A proline in a surface loop of this YdhR family protein from Actinomycetes marked the middle of the binding site, with a tyrosine on one side of it and another proline on the other. A 67-residue minibinder laid its second and third helices across that loop and the neighbouring helices and strands. All structures and outcomes here were computed, not measured, with each edit judged by how favorable its predicted interface looked.

Target sequence: MYVSLVVWDLTESDATVESLRHYLSDYAVDAYSTLEGMRLKAWFSNPDKQIWGAIYLWDALGNMDGPSKVSRAIELIGYPPTSSGIFELEATAEGHSAYAVLSGLGNALAGKRGAGGQAPPAAQEVARRAP

Starting binder: QTLLELYPETIAFLRKHGFHKHARVIQRQYEAVKAELARNPDDLPQQEFDKRYLQEYFNIMKRKAAQ

Folding the sequences together gives this model.
Amino acid sequence: MYVSLVVWDLTESDATVESLRHYLSDYAVDAYSTLEGMRLKAWFSNPDKQIWGAIYLWDALGNMDGPSKVSRAIELIGYPPTSSGIFELEATAEGHSAYAVLSGLGNALAGKRGAGGQAPPAAQEVARRAP
Amino acid sequence: QTLLELYPETIAFLRKHGFHKHARVIQRQYEAVKAELARNPDDLPQQEFDKRYLQEYFNIMKRKAAQ
């Protein structure tokens, strides 16, 4: 498995962290969920530093072409990533959290998640206990 | 076509079509990439990764220029 990282410095862009949050909630989260071999994508930002980026977990190197099918980030920002990297995935760990699983978290999805940390659907709890 | 060949072609296109702000941004990225390749000339996977993003950007700008 592989990790990829992309980062933009937004200081030369008309896009903002806020406008990119709307892009996530309106389109990108759903669009990226269709990609094959993508175990996880996490978008991140630092609004005070005008930084936007994402980290991906991929099953294989060949899956890393998938974002070109759905991404609008380069068009919205107006230039390619300011920095990027490719890494091998060495290990993952998942600790205990007050939140259900990783999906639906983040500034772009705040208030759109069906379950808060306390009242998960029974199906979510059963799925987490399965193999 | 190499990443170092694609950058000048993209910059020339942007200037020709009046995308001057974009051309300045891409020029700065080009200078940074040249410095990185001088340090790590054999990092072919990284070069291919960066080239795919630049090519996607260039294709977007070609479409904008055609509108």

The proline was the target's Pro80, met by the binder's Ile26, Gln29 and Tyr57. Each step made one edit to the template, meaning the best-ranked binder up to that point.

The first step, R52A, left the ranking about where it was. Arg52, on the binder's third helix, had formed a salt bridge with the target's Asp65, whereas alanine made no lasting contact. The charge pair apparently contributed little, as often happens when water competes for both partners, and the template stayed as it was.

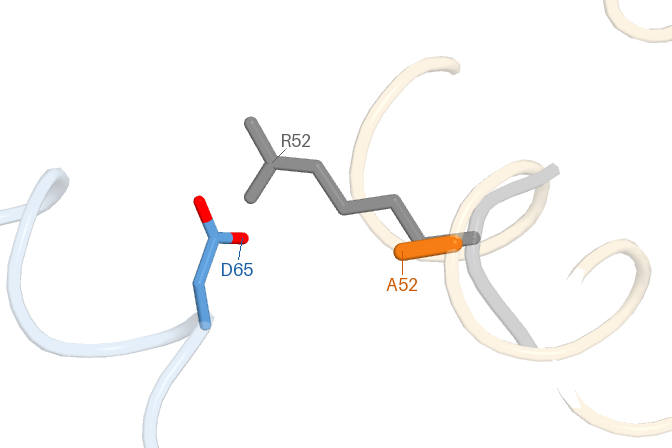
R52A beside the target's Asp65, with the old side chain in gray, the new one in orange and target residues in blue. In every panel, a dashed line is a polar contact in that particular model; the discussion ignores those that don't recur across predictions.

E56Q, one turn along the same helix, was predicted to be tolerated, with no gain. Glutamate and glutamine both rested against the target's Ile74. They are nearly the same shape, so this contact probably did not depend on the negative charge.

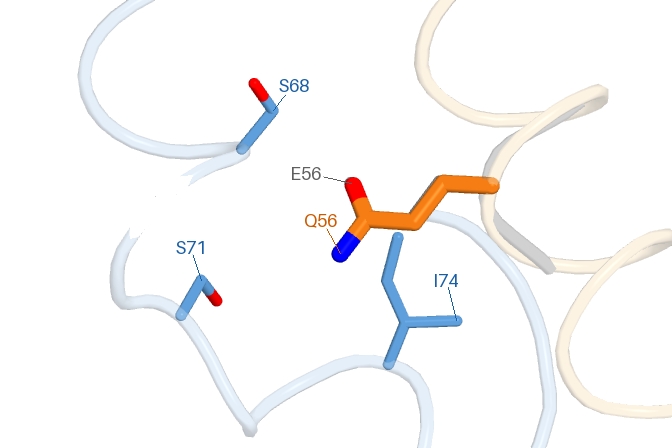
E56Q with the target's Ser68, Ser71 and Ile74.

With I60R, the modelled interface deteriorated. The binder's Ile60 had lain against Ile74 and Glu75 on a target helix. Arginine stayed against Glu75 and added a salt bridge to it, but lost Ile74. The likely lesson was that the new charge pair could not pay for the lost contact between two hydrophobic side chains, and Ile60 remained.

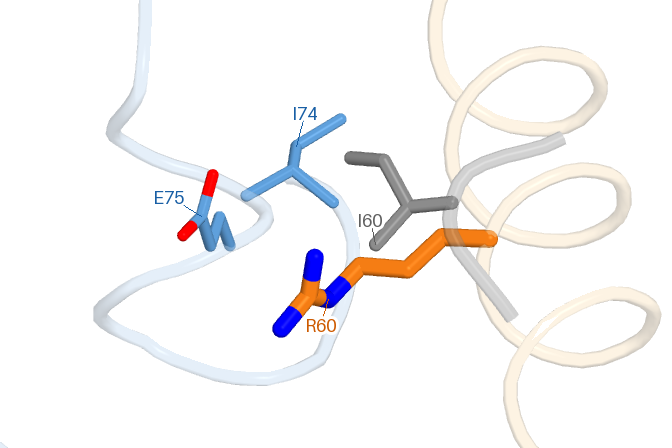
I60R next to the target's Ile74 and Glu75.

T2S made no real difference to the ranking. This position sat in a loop at the binder's N-terminus, where neither threonine nor serine had a persistent contact with the target.

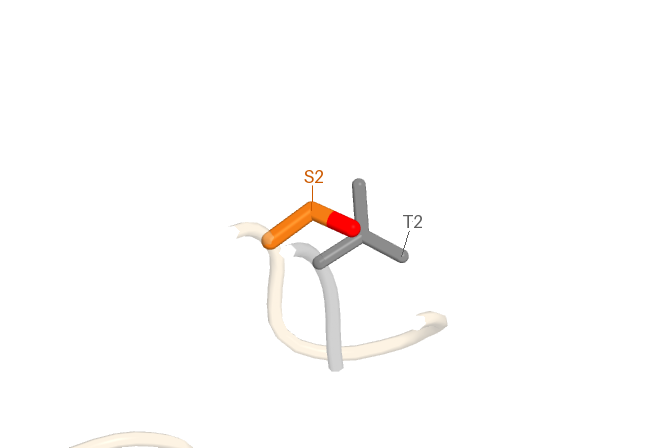
T2S, with no target residue near enough to be drawn.

V25A, on the second helix, was predicted to impair binding and was not kept. Valine had fitted against the target's Glu12 and Tyr79, while alanine only grazed Glu12. The binder's His22 also lost its packing and backbone hydrogen bond with the target's Gly78, although the binder's Gln46 picked up a contact with the target's Gly85. A lone methyl group seemed too short to reach the tyrosine.

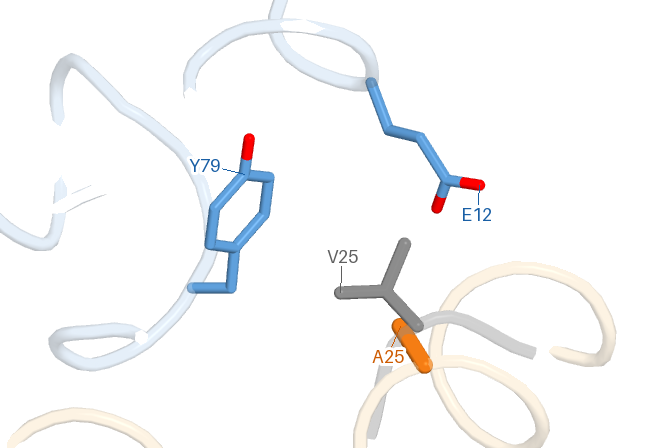
V25A with the target's Glu12 and Tyr79.

The K64S variant ranked level with the template. Lys64, near the end of the binder's third helix, had only brushed the target's Glu75, so there was presumably little to lose when serine let that contact go.

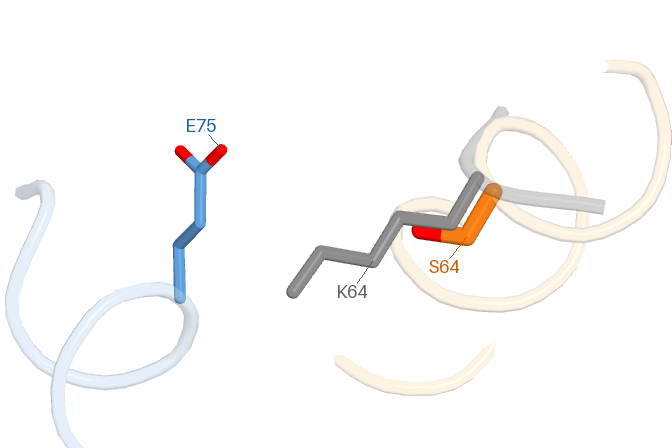
K64S near the target's Glu75.

L54V was also predicted to be neutral. Leucine and valine at this third-helix position each made just a glancing contact with the target's Pro80. The binder's His22 stopped packing against the target's Gly78, at no evident cost.

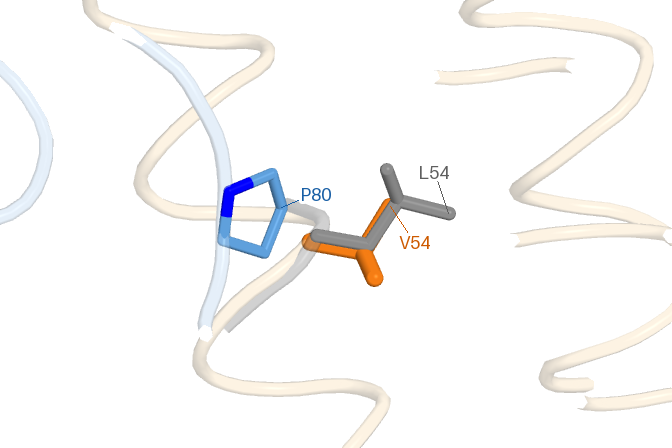
L54V and the target's Pro80.

I26K was predicted to be severely damaging. Ile26, on the binder's second helix, had sat against the target's Pro80, and with lysine there the binder could no longer be placed reliably on the target. That left no new contacts to interpret, but a charged amine would be a poor partner for the nonpolar face of a proline ring.

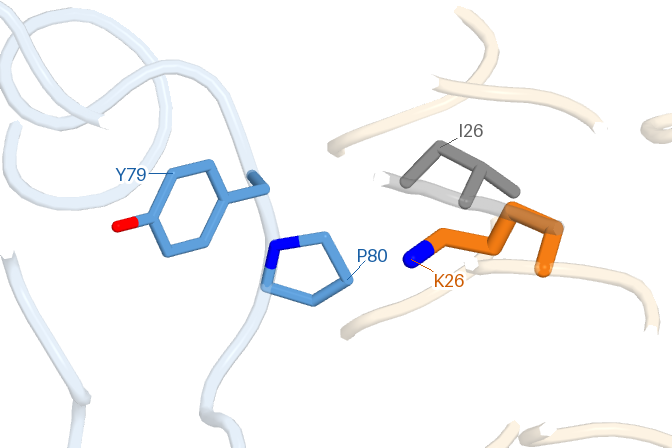
I26K with the target's Tyr79 and Pro80.

I26F, at the same position, ranked far worse than the template too, and again gave no trustworthy binding arrangement. Since phenylalanine is hydrophobic, charge alone could not account for both results. Together they suggested a need for isoleucine's compact, branched shape, whether to fit the target's Pro80 or to keep the binder's own helices together. The starting design was still the template.

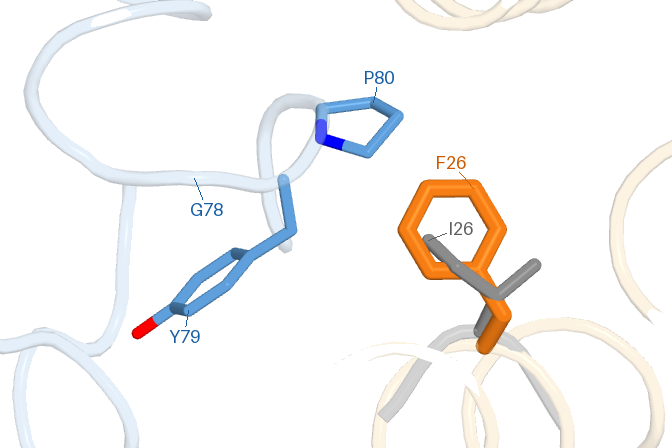
I26F laid onto the earlier design's pose, with the target's Gly78, Tyr79 and Pro80.

With Y57F, the modelled interface improved. Tyr57, on the binder's third helix, had packed against the target's Ile74, Gly78, Tyr79 and Pro80 and hydrogen-bonded to the Gly78 backbone. Phenylalanine kept that packing without the bond. Elsewhere, the binder's His22 lost its contacts with Gly78, and its Arg52 went from a salt bridge to simple packing with the target's Asp65.

These losses did not explain the gain. One possibility was that the hydroxyl cost more to strip of water and accommodate than its hydrogen bond returned. Y57F was carried forward into the template.

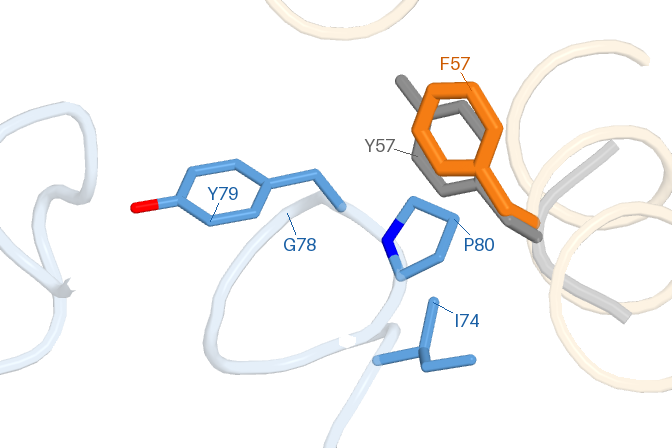
Y57F among the target's Ile74, Gly78, Tyr79 and Pro80.

A32E ranked about the same as this new template and was set aside. Alanine on the second helix had made no consistent contact, and the longer glutamate only skimmed the target's Thr82, as expected for a position at the rim of the interface.

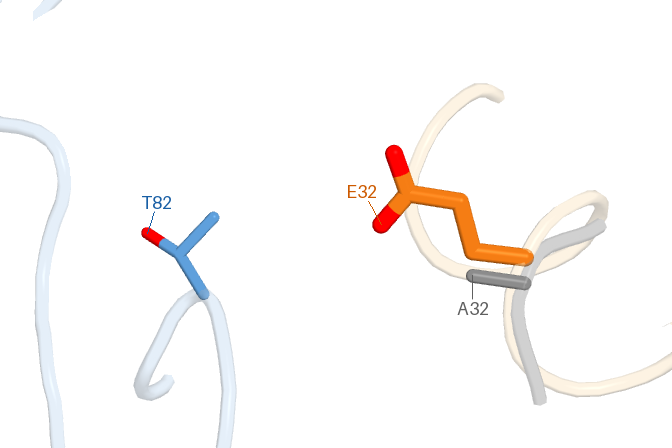
A32E beside the target's Thr82.

F57V was predicted to impair binding greatly. Valine still touched the target's Ile74, Tyr79 and Pro80, but no longer Gly78. New contacts appeared around it: the binder's Lys21 formed a salt bridge with the target's Asp14, and its His22 and Ile26 met the target's Gly78 and Tyr79, respectively. They did not compensate, probably because a small branched side chain could not cover the surface that the ring had covered.

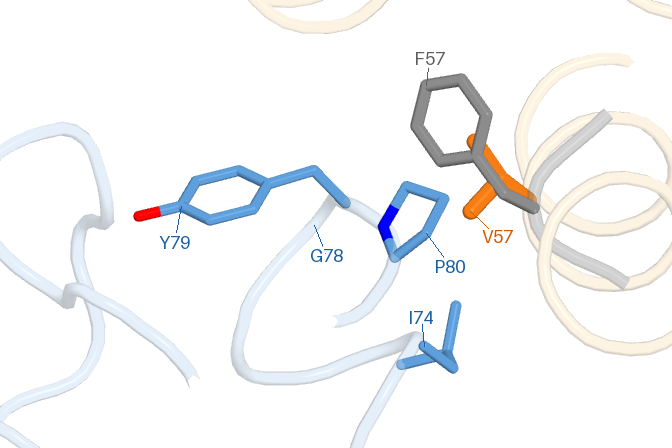
F57V with the target's Ile74, Gly78, Tyr79 and Pro80.

The modelled interface also deteriorated sharply with F57N. Asparagine restored a hydrogen bond to the backbone of the target's Gly78, but packed only against Ile74 and Pro80. Across the residues tried here, that bond was a poor guide to rank: both aromatics beat both smaller side chains, and the ring without a hydroxyl did best. Broad nonpolar coverage appeared to be what counted, and the binder kept Phe57.

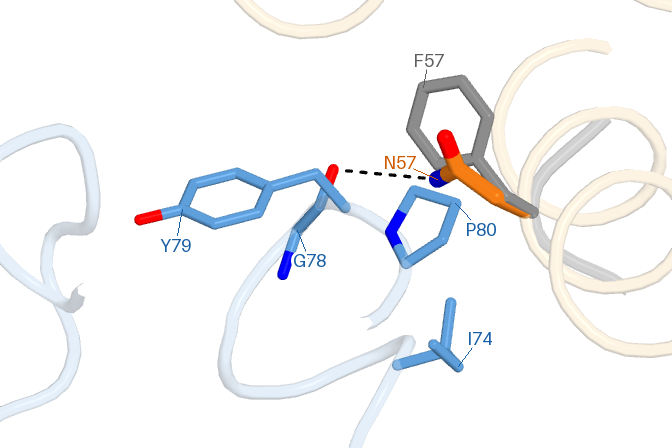
F57N facing the target's Ile74, Gly78, Tyr79 and Pro80.

Q46L ranked worse than the template. There, Gln46, near the start of the binder's third helix, hydrogen-bonded to Ser84 and to the backbone of Ile86 on a target strand. Leucine could form neither bond and leaned on the target's Gly85 instead, while the salt bridge from the binder's Arg52 to the target's Asp65 returned. This strand seemed to need a polar partner, a role suited to an amide that can both donate and accept hydrogen bonds.

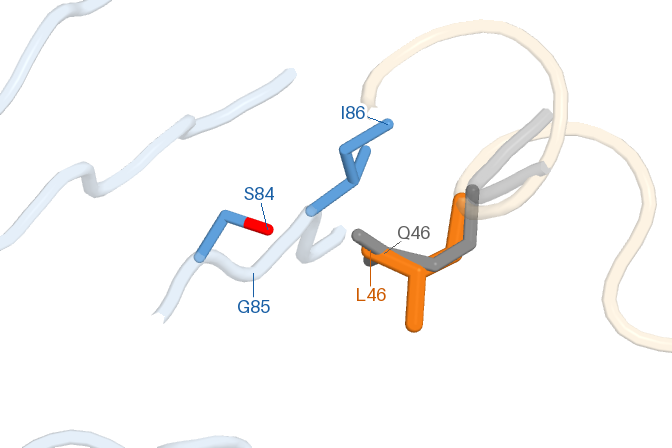
Q46L along the target's Ser84, Gly85 and Ile86.

F49Q, a turn further on, was predicted to improve binding. Phenylalanine had spread over the target's Ser4, Val6, Met64, Ser84 and Ile86. Glutamine retained only Ile86, while the binder's Pro45 gained a contact with the target's Leu61. The shrinking contacts offered no clear reason for the result, though the bulky ring may have kept this end of the helix from settling. F49Q joined Y57F in the template.

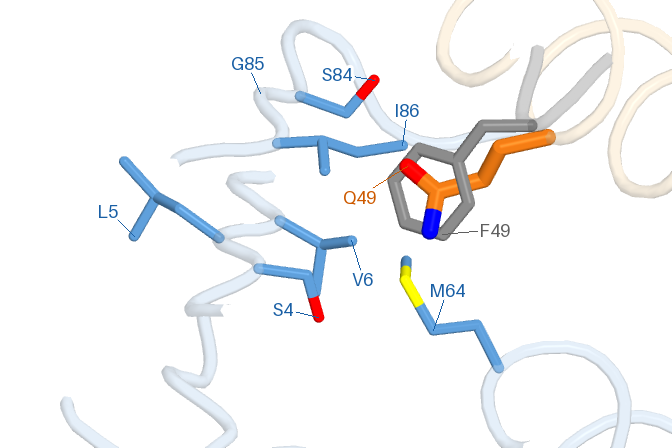
F49Q with the target's Ser4, Val6, Met64, Ser84 and Ile86 among the residues drawn.

V25I was predicted to be advantageous. Isoleucine met the same target residues as valine, Glu12 and Tyr79, and the binder's Gln29 gained a hydrogen bond to the backbone of the target's Pro81. Given that alanine had ranked below valine, the extra carbon plausibly filled the space beside Tyr79 more completely. The template now carried V25I as well.

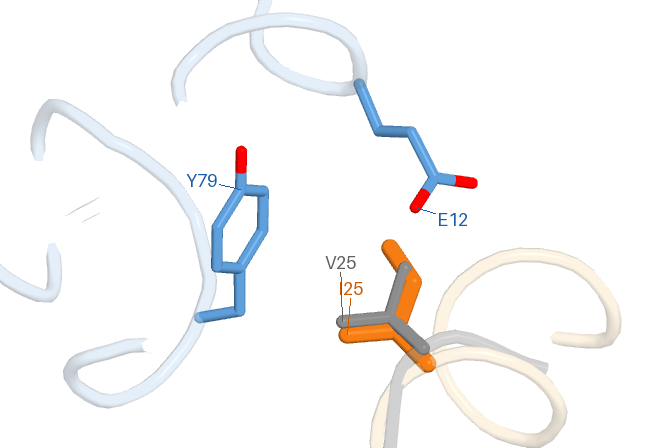
V25I against the target's Glu12 and Tyr79.

Y53R left the ranking essentially unchanged and was not adopted. Tyr53, on the binder's third helix, had contacted the target's Val6, Ile74 and Pro81. Arginine lost Val6, kept the others and hydrogen-bonded to the target's Ser84. Meanwhile the binder's Asp50 lost its own bond to that serine, and its Gln49 settled against the target's Met64. It looked like an even trade, with arginine's aliphatic stem standing in for much of the ring.

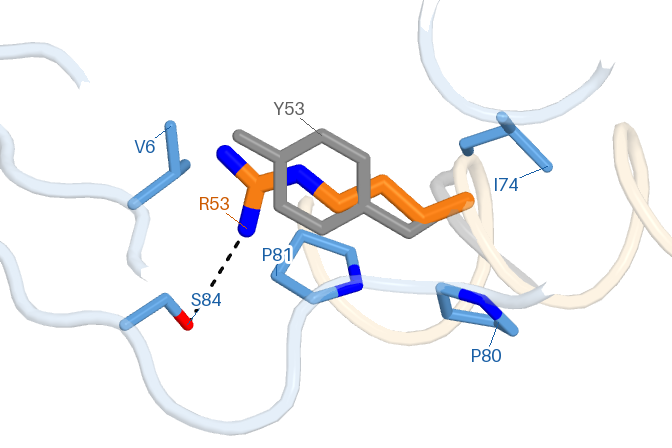
Y53R with the target's Val6, Ile74, Pro80, Pro81 and Ser84.

P45L was predicted to be tolerated but brought no benefit, so proline stayed. Both residues lay against the target's Leu61, and the larger side chain seemed to add nothing useful. The hydrogen bond from the binder's Gln29 to the target's Pro81 backbone disappeared, suggesting that this bond alone was not decisive.

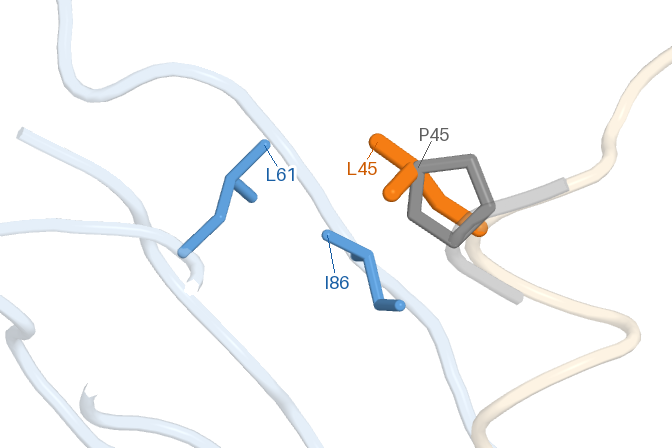
P45L near the target's Leu61 and Ile86.

Q49F, which put the original residue back, ranked worse. In the template, Gln49 made only faint contact with the target's Met64 and Ile86. Phenylalanine recovered its packing against the target's Ser4, Val6, Met64, Ser84 and Ile86, but the binder's Pro45 lost the target's Leu61, and its Gln29 lost the bond to the target's Pro81. Glutamine had thus outranked phenylalanine in both directions, each time accompanied by the Leu61 contact. That fitted the idea of a ring hindering the seating of the helix, without proving it.

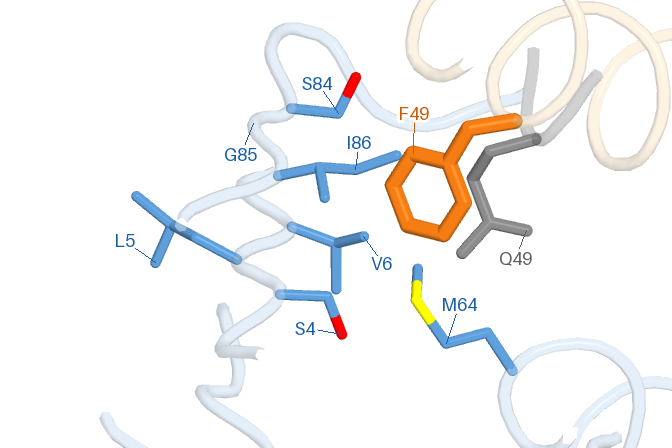
Q49F with target residues including Ser4, Val6, Met64, Ser84 and Ile86.

The best design overall carried V25I, F49Q and Y57F. It ranked far better than the start, and its interface was predicted with confidence.

Final binder: QTLLELYPETIAFLRKHGFHKHARIIQRQYEAVKAELARNPDDLPQQEQDKRYLQEFFNIMKRKAAQ

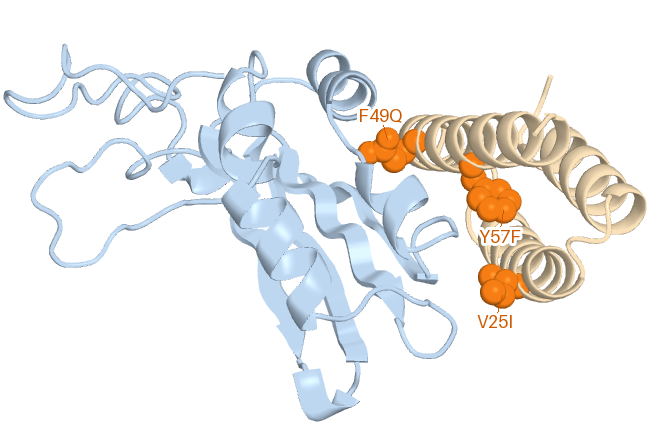
The whole final complex, with the target in pale blue, the binder in pale orange and side chains that differ from the start as orange spheres.

Above all, the predictions favored a closely fitted nonpolar surface over the target's Ile74 and its loop from Gly78 to Pro80. On the binder, that meant an aromatic ring at position 57, preferably phenylalanine, and isoleucines at 25, 26 and 60, facing the target's Tyr79, Pro80 and Ile74, respectively. At the target's strand, they favored glutamine at binder position 46 for hydrogen bonding, and glutamine over phenylalanine at 49. In the final model the binder's Lys21, Arg24 and Arg28 also gathered around the target's Glu12, its Gln29 bonded to the loop backbone and its Asp50 to the target's Ser84, though no edit tested those positions directly.

Binder positions 2, 32, 45, 52, 53, 54, 56 and 64 each accepted the one substitution tried. The changes to avoid, according to the predictions, were shrinking 25 or 57, putting lysine or a bulky ring at 26, trading the hydrophobic contact at 60 for a salt bridge, and removing the amide at 46.